Nanobody design against a Polynucleobacter transcriptional regulator

The target was a transcriptional regulator from Polynucleobacter, possibly a single domain of it.

Target sequence: MKLEFIGPASLLENGNVAFPALLDAKPMQCVFSFEALQDLDADGVEKDSLRLFQNHQLKLLSIAENKILAGHAVDGAVHVFSHDLVLD

Starting nanobody, numbered sequentially along the chain: QVQLQESGGGLEQAGDSLRLSCAASGLTSSNYGMGWFRQAPGKEREFVAYISPLGSLAYYTNSVKGRFTISRDNAKNTVYLQMNSLKPEDTAVYYCARLKGFYLSMGSDSVDYWGQGTQVTVSS

A model of the two together, with the target as the first chain:
Amino acid sequence: MKLEFIGPASLLENGNVAFPALLDAKPMQCVFSFEALQDLDADGVEKDSLRLFQNHQLKLLSIAENKILAGHAVDGAVHVFSHDLVLD
Amino acid sequence: QVQLQESGGGLEQAGDSLRLSCAASGLTSSNYGMGWFRQAPGKEREFVAYISPLGSLAYYTNSVKGRFTISRDNAKNTVYLQMNSLKPEDTAVYYCARLKGFYLSMGSDSVDYWGQGTQVTVSS
Repeated sequence: MKLEFIGPASLLENGNVAFPALLDAKPMQCVFSFEALQDLDADGVEKDSLRLFQNHQLKLLSIAENKILAGHAVDGAVHVFSHDLVLD
Repeated sequence: QVQLQESGGGLEQAGDSLRLSCAASGLTSSNYGMGWFRQAPGKEREFVAYISPLGSLAYYTNSVKGRFTISRDNAKNTVYLQMNSLKPEDTAVYYCARLKGFYLSMGSDSVDYWGQGTQVTVSS
């Protein structure tokens, strides 16, 4: 299994952020929900989903990779929701 | 049960290169992010480099960007740190680490298993 994060992040109409990748050379989209991005904003002051993603990009892409490893990709996409942001 | 064993440390001159290895034994670590930390005498252990479970993401502390490269070979359960253009300030004990889950706080409290460490000494 070979995963390559390509980018760049793009803002979707619903406030979600998509980040293109390749999984075994096939297109894969990593989609981060608006709600998950808002949950990362501890102060609640950042409204720009792309900036929220950029500020937490390493963490968010790592969660997407772990979900792909766990077999949670569906129809060429992996979705990261608020419940995926489990903090230790 | 899980043990991490570093190797490849030594005495080098500034400008030289060195490759550290970290072999994992016990349960496989291929589903975990791995990292390198270092501790200079009298200082706290600090983050150096991170690699994601598939090796698709790598992240470095600013002082080593462009000089150090982390990699992994999951078939061998081994993580590497290629250290180029060594400087005296790189002198430290280097620790391999397996990270808890997929969270990336990059502090030492994100580590679930530590290696024993390998000394790297860089003279002027």

All structures and binding outcomes here were computed, and none was measured experimentally.

1. The first candidate carried p.Ser52Ala + p.Gly55Ser + p.Ser56Arg + p.Leu57Ile in CDR2. Ser52 had hydrogen-bonded to target Glu65, which Gly55 grazed. Ser56 had bonded to the backbone of target Leu3, and Leu57 had rested against target Phe5, Leu58, Leu61 and Ser62. The set was predicted to impair binding severely, and no reliable pose emerged. Losing the Ser52 hydroxyl or crowding position 56 may have contributed, but neither was isolated.

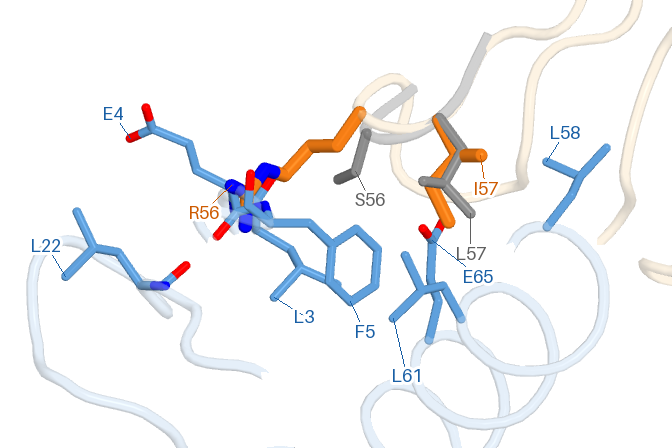
Edits p.Leu57Ile and p.Ser56Arg, overlaid on the earlier pose near target Leu3, Phe5 and Leu61, with old side chains gray, new ones orange and target residues blue. These views use one predicted model apiece and draw its polar contacts as dashes; some don't hold up in repeat predictions, and the text doesn't count them.

2. The edit p.Ser56Tyr replaced only the serine that lay against target Leu3 and Phe5. A large loss of binding was predicted, with no dependable placement. The aromatic ring was probably too bulky for a site so near the target's backbone.

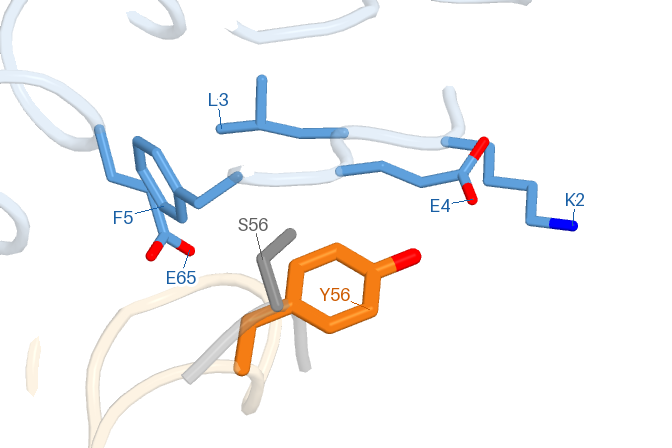
Edit p.Ser56Tyr beside target Leu3 and Phe5.

3. With p.Gly55Leu, a side chain was added where glycine had only brushed target Glu65. This was predicted to impair binding greatly, leaving the pose uncertain. Glycine permits backbone angles that other residues disfavor, so the loop may have needed it to turn.

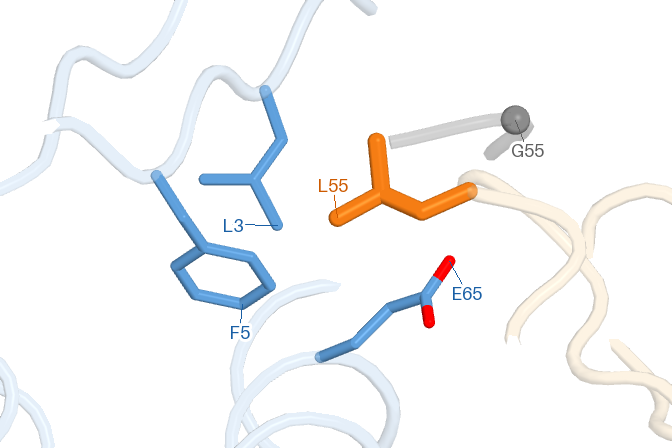
Edit p.Gly55Leu near target Leu3, Phe5 and Glu65.

4. In CDR3, p.Tyr103Leu removed a ring that had packed against target Val86 and Leu87. Predicted binding was essentially unchanged, and the starting design was retained. Leucine made only light contact with those residues and target Lys59, suggesting that the ring was dispensable.

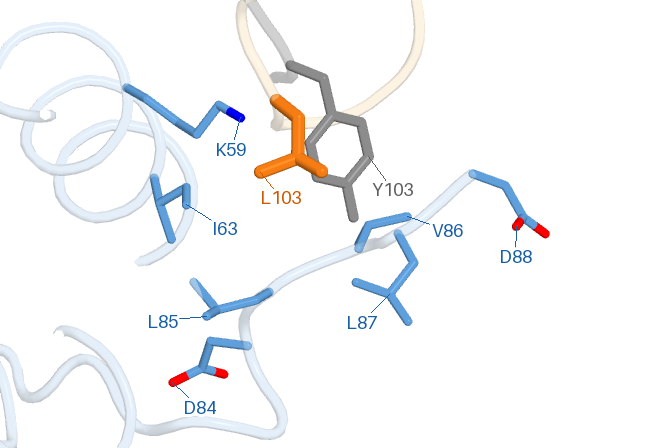
Edit p.Tyr103Leu near target Lys59, Val86 and Leu87.

5. Next came p.Ser52Leu + p.Leu54Gln + p.Ser56Leu + p.Phe102Tyr. Both serines had made hydrogen bonds to the target. Leu54 had packed against target Met1, Leu3, Glu65 and Leu69, and Phe102 against target Ile63 and Asn66. The candidate was predicted to impair binding sharply and had no trustworthy pose. Replacing hydrogen-bonding side chains with nonpolar ones, while putting polar glutamine on a largely hydrophobic patch, offered several possible causes.

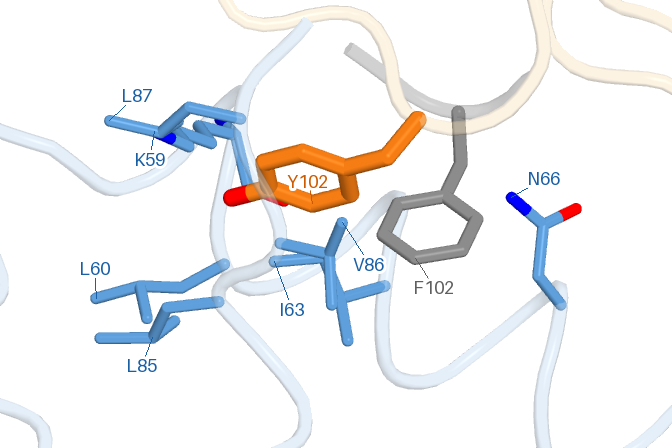
Edit p.Phe102Tyr, overlaid on the earlier pose near target Ile63 and Asn66.

6. The edit p.Tyr103Arg put a positive charge in place of the ring on target Val86 and Leu87. Predicted binding fell steeply, and no clear pose remained. Since leucine had been tolerated, the charge or length of arginine was a likelier cause than loss of the ring.

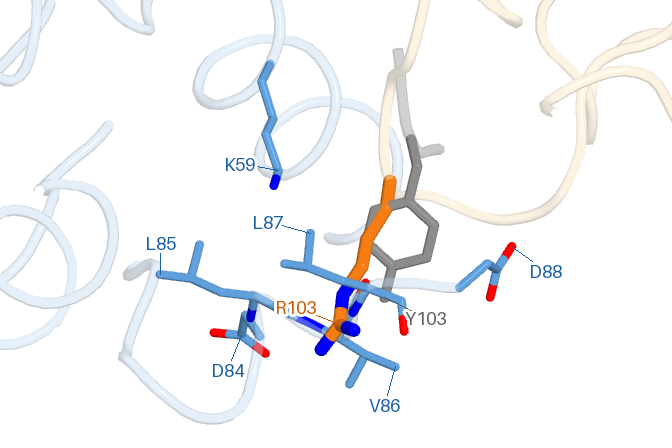
Edit p.Tyr103Arg, overlaid on the earlier pose near target Lys59, Val86 and Leu87.

7. The pair p.Ser52His + p.Pro53Ala altered the serine bonded to target Glu65 and the proline resting on target Leu69. Together they were predicted to impair binding heavily, and the nanobody could not be placed reliably. Histidine may have been too large, or alanine may have loosened the loop.

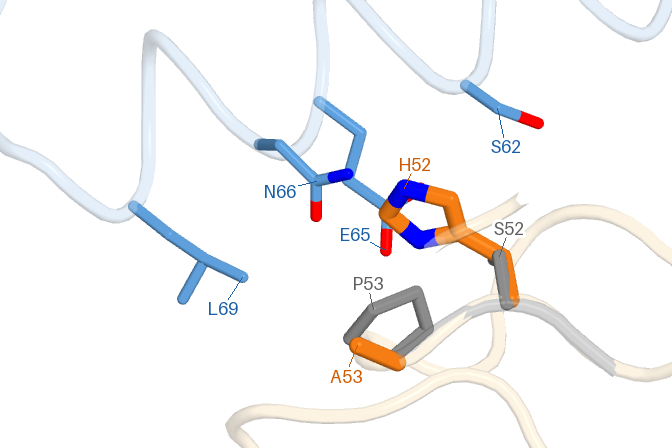
Edits p.Ser52His and p.Pro53Ala, overlaid on the earlier pose near target Glu65 and Leu69.

8. With p.Ser56Gly, the side chain lying against target Leu3 and Phe5 was removed. This was predicted to improve binding, and the candidate became the best design so far. The backbone of Gly56 hydrogen-bonded to the backbone of target Leu3 and to target Glu65, while binder Leu54 gained its own backbone bond to Leu3. Glycine probably let the loop settle against the target's strand, consistent with the poor predictions for larger residues here.

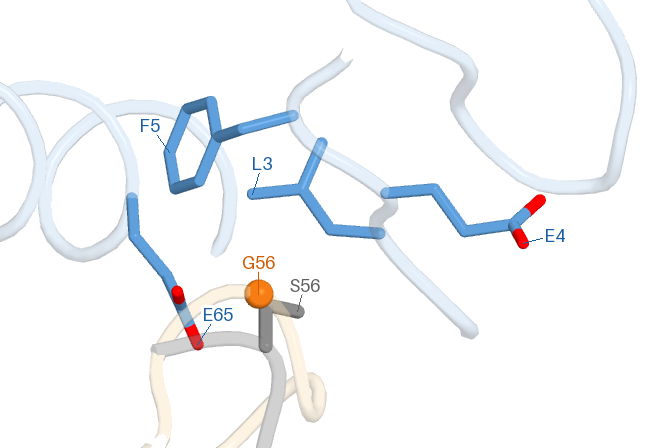
Edit p.Ser56Gly beside target Leu3, Phe5 and Glu65.

9. Onto that design went p.Leu54Tyr + p.Tyr103Trp. Leu54 had nestled among target Met1, Leu3, Glu65, Ile68 and Leu69, whereas Tyr103 now only skimmed target Leu58. The pair was predicted to impair binding markedly, with no credible pose. Tyrosine may have overfilled the site occupied by Leu54, although tryptophan could also have been responsible.

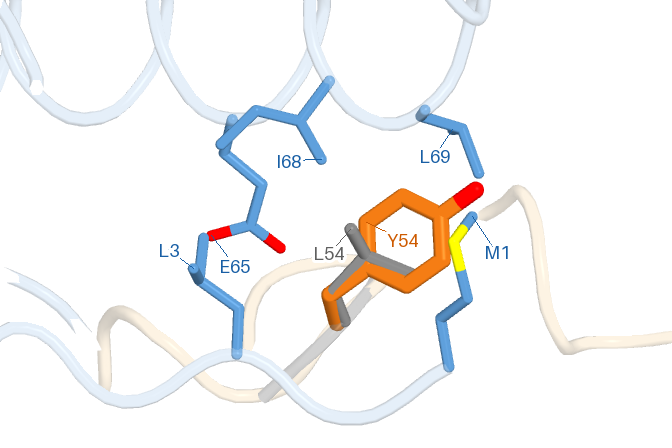
Edit p.Leu54Tyr, overlaid on the earlier pose among target Met1, Leu3, Ile68 and Leu69.

10. The next candidate combined p.Asn31Asp + p.Tyr103Leu + p.Met106Glu + p.Ser108Val. Asn31 in CDR1 had grazed target Leu69 and Tyr103 had grazed target Leu58, while the other two residues had no persistent target contact. The combination was predicted to improve binding and was carried forward. Asp31 still brushed Leu69, Leu103 lightly touched target Lys59 and Ser62, and Glu106 and Val108 stayed clear. These contacts did not explain the gain.

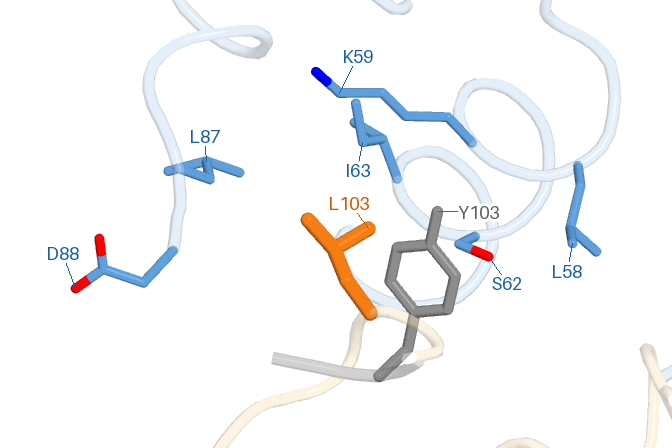
Edit p.Tyr103Leu near target Leu58, Lys59 and Ser62.

11. The edits p.Leu99His + p.Ser105Asp changed CDR3 residues that had no lasting contact with the target. They were predicted to improve binding, giving a new best design so far. Neither new residue engaged the target, so any benefit was presumably indirect, perhaps through loop shape.

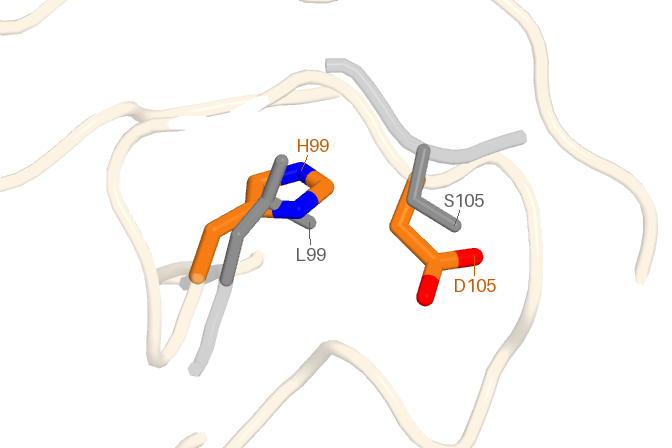
Edits p.Leu99His and p.Ser105Asp, with no target residue near enough to be drawn.

12. Both CDR2 and CDR3 changed in p.Leu54Tyr + p.Gly56His + p.Phe102Ile + p.Leu104Ser. Leu54 and Gly56 had bonded to the backbone of target Leu3, Phe102 had packed against target Ser62, Ile63 and Asn66, and Leu104 had brushed target Leu58. The prediction was a severe impairment of binding, without a settled pose, and the edits were dropped. Rings at positions 54 and 56 could have pushed the backbones apart, though the CDR3 edits could not be excluded.

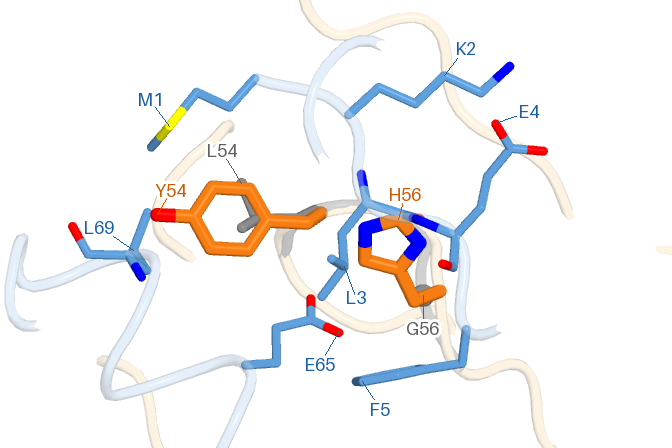
Edits p.Leu54Tyr and p.Gly56His, overlaid on the earlier pose near target Leu3, Phe5 and Glu65.

13. In p.Ser52Thr + p.Gly55Met + p.Phe102Tyr + p.Leu104Phe, the edits fell on the serine bonded to target Glu65, the glycine skimming target Leu3 and Glu65, and the CDR3 residues on the target's helix. This candidate was predicted to impair binding greatly and lacked a reliable pose. Given candidate 3, losing Gly55 might alone have sufficed, so little could be concluded about the other edits.

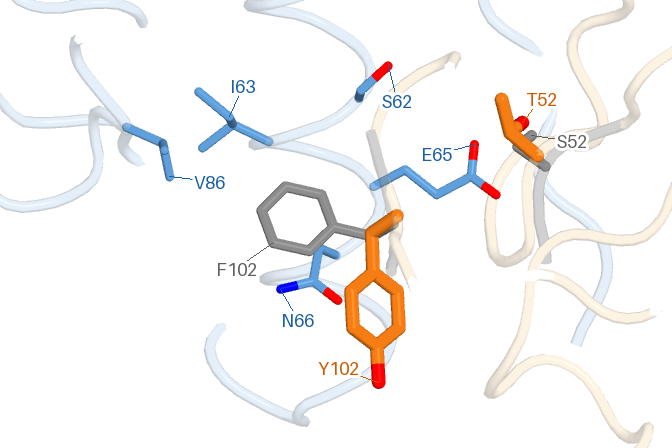
Edits p.Phe102Tyr and p.Ser52Thr, overlaid on the earlier pose near target Ile63, Glu65 and Asn66.

14. The set p.Ser52Arg + p.Gly55Ala + p.Tyr59Arg + p.Phe102Thr replaced the same serine, glycine and phenylalanine, along with Tyr59, which at this stage had no stable target contact. Binding was predicted to be much impaired, and the placement was uncertain. Arginine can pair with glutamate, but it may have been too long to reach target Glu65 comfortably from position 52. Losing Gly55 or the Phe102 ring was also a plausible cause.

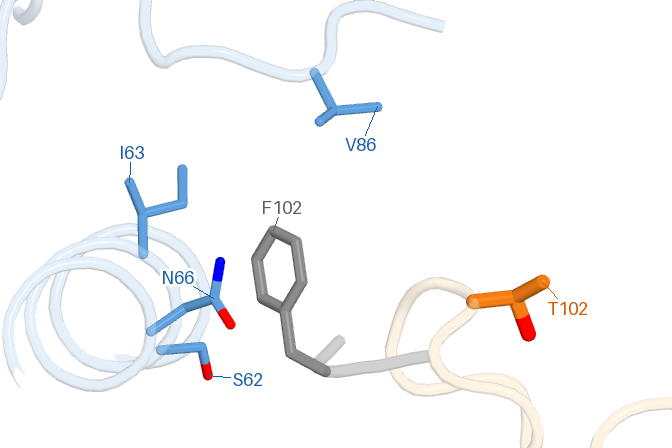
Edit p.Phe102Thr, overlaid on the earlier pose near target Ser62, Ile63 and Asn66.

15. Another candidate carried p.Gly56Pro + p.Leu57Met + p.Phe102Leu + p.Leu104Glu. Gly56 had bonded to the backbone of target Leu3, and Leu57, Phe102 and Leu104 had all touched the target's helix between Leu58 and Asn66. These edits were predicted to impair binding drastically, and no convincing pose was found. Proline restricts the backbone and has no amide hydrogen to donate, making it one suspect among the four.

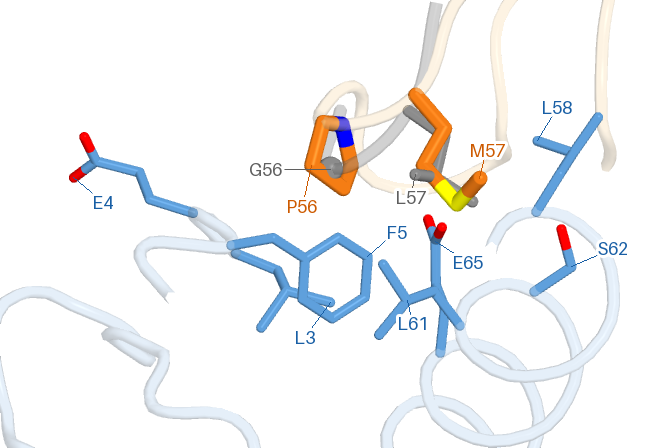
Edits p.Leu57Met and p.Gly56Pro near target Leu3, Phe5 and Leu61.

16. The edits p.Asp31Asn + p.Ala58Thr + p.Leu104Ile + p.Gly107Ser restored the original residue 31 and changed three others. Asp31 had grazed target Leu69 and Leu104 had grazed target Leu58, while Ala58 and Gly107 had no regular contact. The set was predicted to improve binding and was kept. Ile104 and binder Tyr59 now packed against target Leu58, which binder Leu57 released. Asn31 still brushed Leu69, and Thr58 and Ser107 stayed clear of the target. Better coverage of Leu58 may have helped, but no edit was isolated.

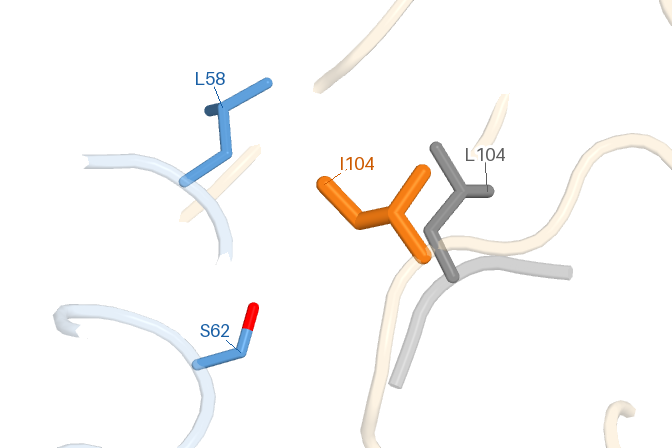
Edit p.Leu104Ile beside target Leu58 and Ser62.

Candidate 16 was the best design overall, with a confidently modelled interface and far better predicted binding than the start. It carried p.Ser56Gly + p.Ala58Thr + p.Leu99His + p.Tyr103Leu + p.Leu104Ile + p.Ser105Asp + p.Met106Glu + p.Gly107Ser + p.Ser108Val.

Final sequence: QVQLQESGGGLEQAGDSLRLSCAASGLTSSNYGMGWFRQAPGKEREFVAYISPLGGLTYYTNSVKGRFTISRDNAKNTVYLQMNSLKPEDTAVYYCARHKGFLIDESVDSVDYWGQGTQVTVSS

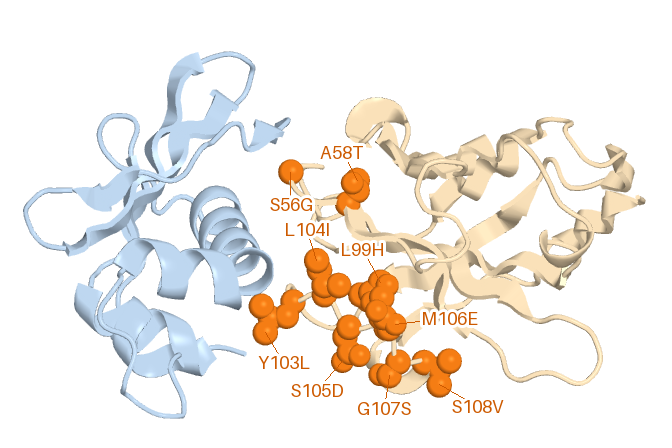
The whole final complex, with the target pale blue, the binder pale orange and side chains that differ from the start as orange spheres.

The predictions favored a compact CDR2 lying against the target's N-terminal strand and its helix from Leu58 to Leu69. Binder Ser52 supplied a small hydroxyl for target Glu65, and Leu54 and Gly56 bonded through their backbones to target Leu3 and Glu65. Nonpolar side chains carried the packing: Pro53 on target Leu69, Leu54 on target Met1, Leu3 and Leu69, and Leu57 on target Phe5 and Leu61. Farther along, the Phe102 ring covered target Ser62, Ile63 and Asn66, Leu103 met target Lys59, and Tyr59 and Ile104 shared target Leu58.

The clearest predicted preferences were for glycine at binder positions 55 and 56, and against a bulky side chain at either position or arginine at 103. Every candidate that replaced binder Ser52, Pro53, Leu54, Leu57 or Phe102 also fared poorly, but always with other edits, so the case for keeping each was less certain. The predictions otherwise favored varying the CDR3 residues at or beyond the edge of the interface.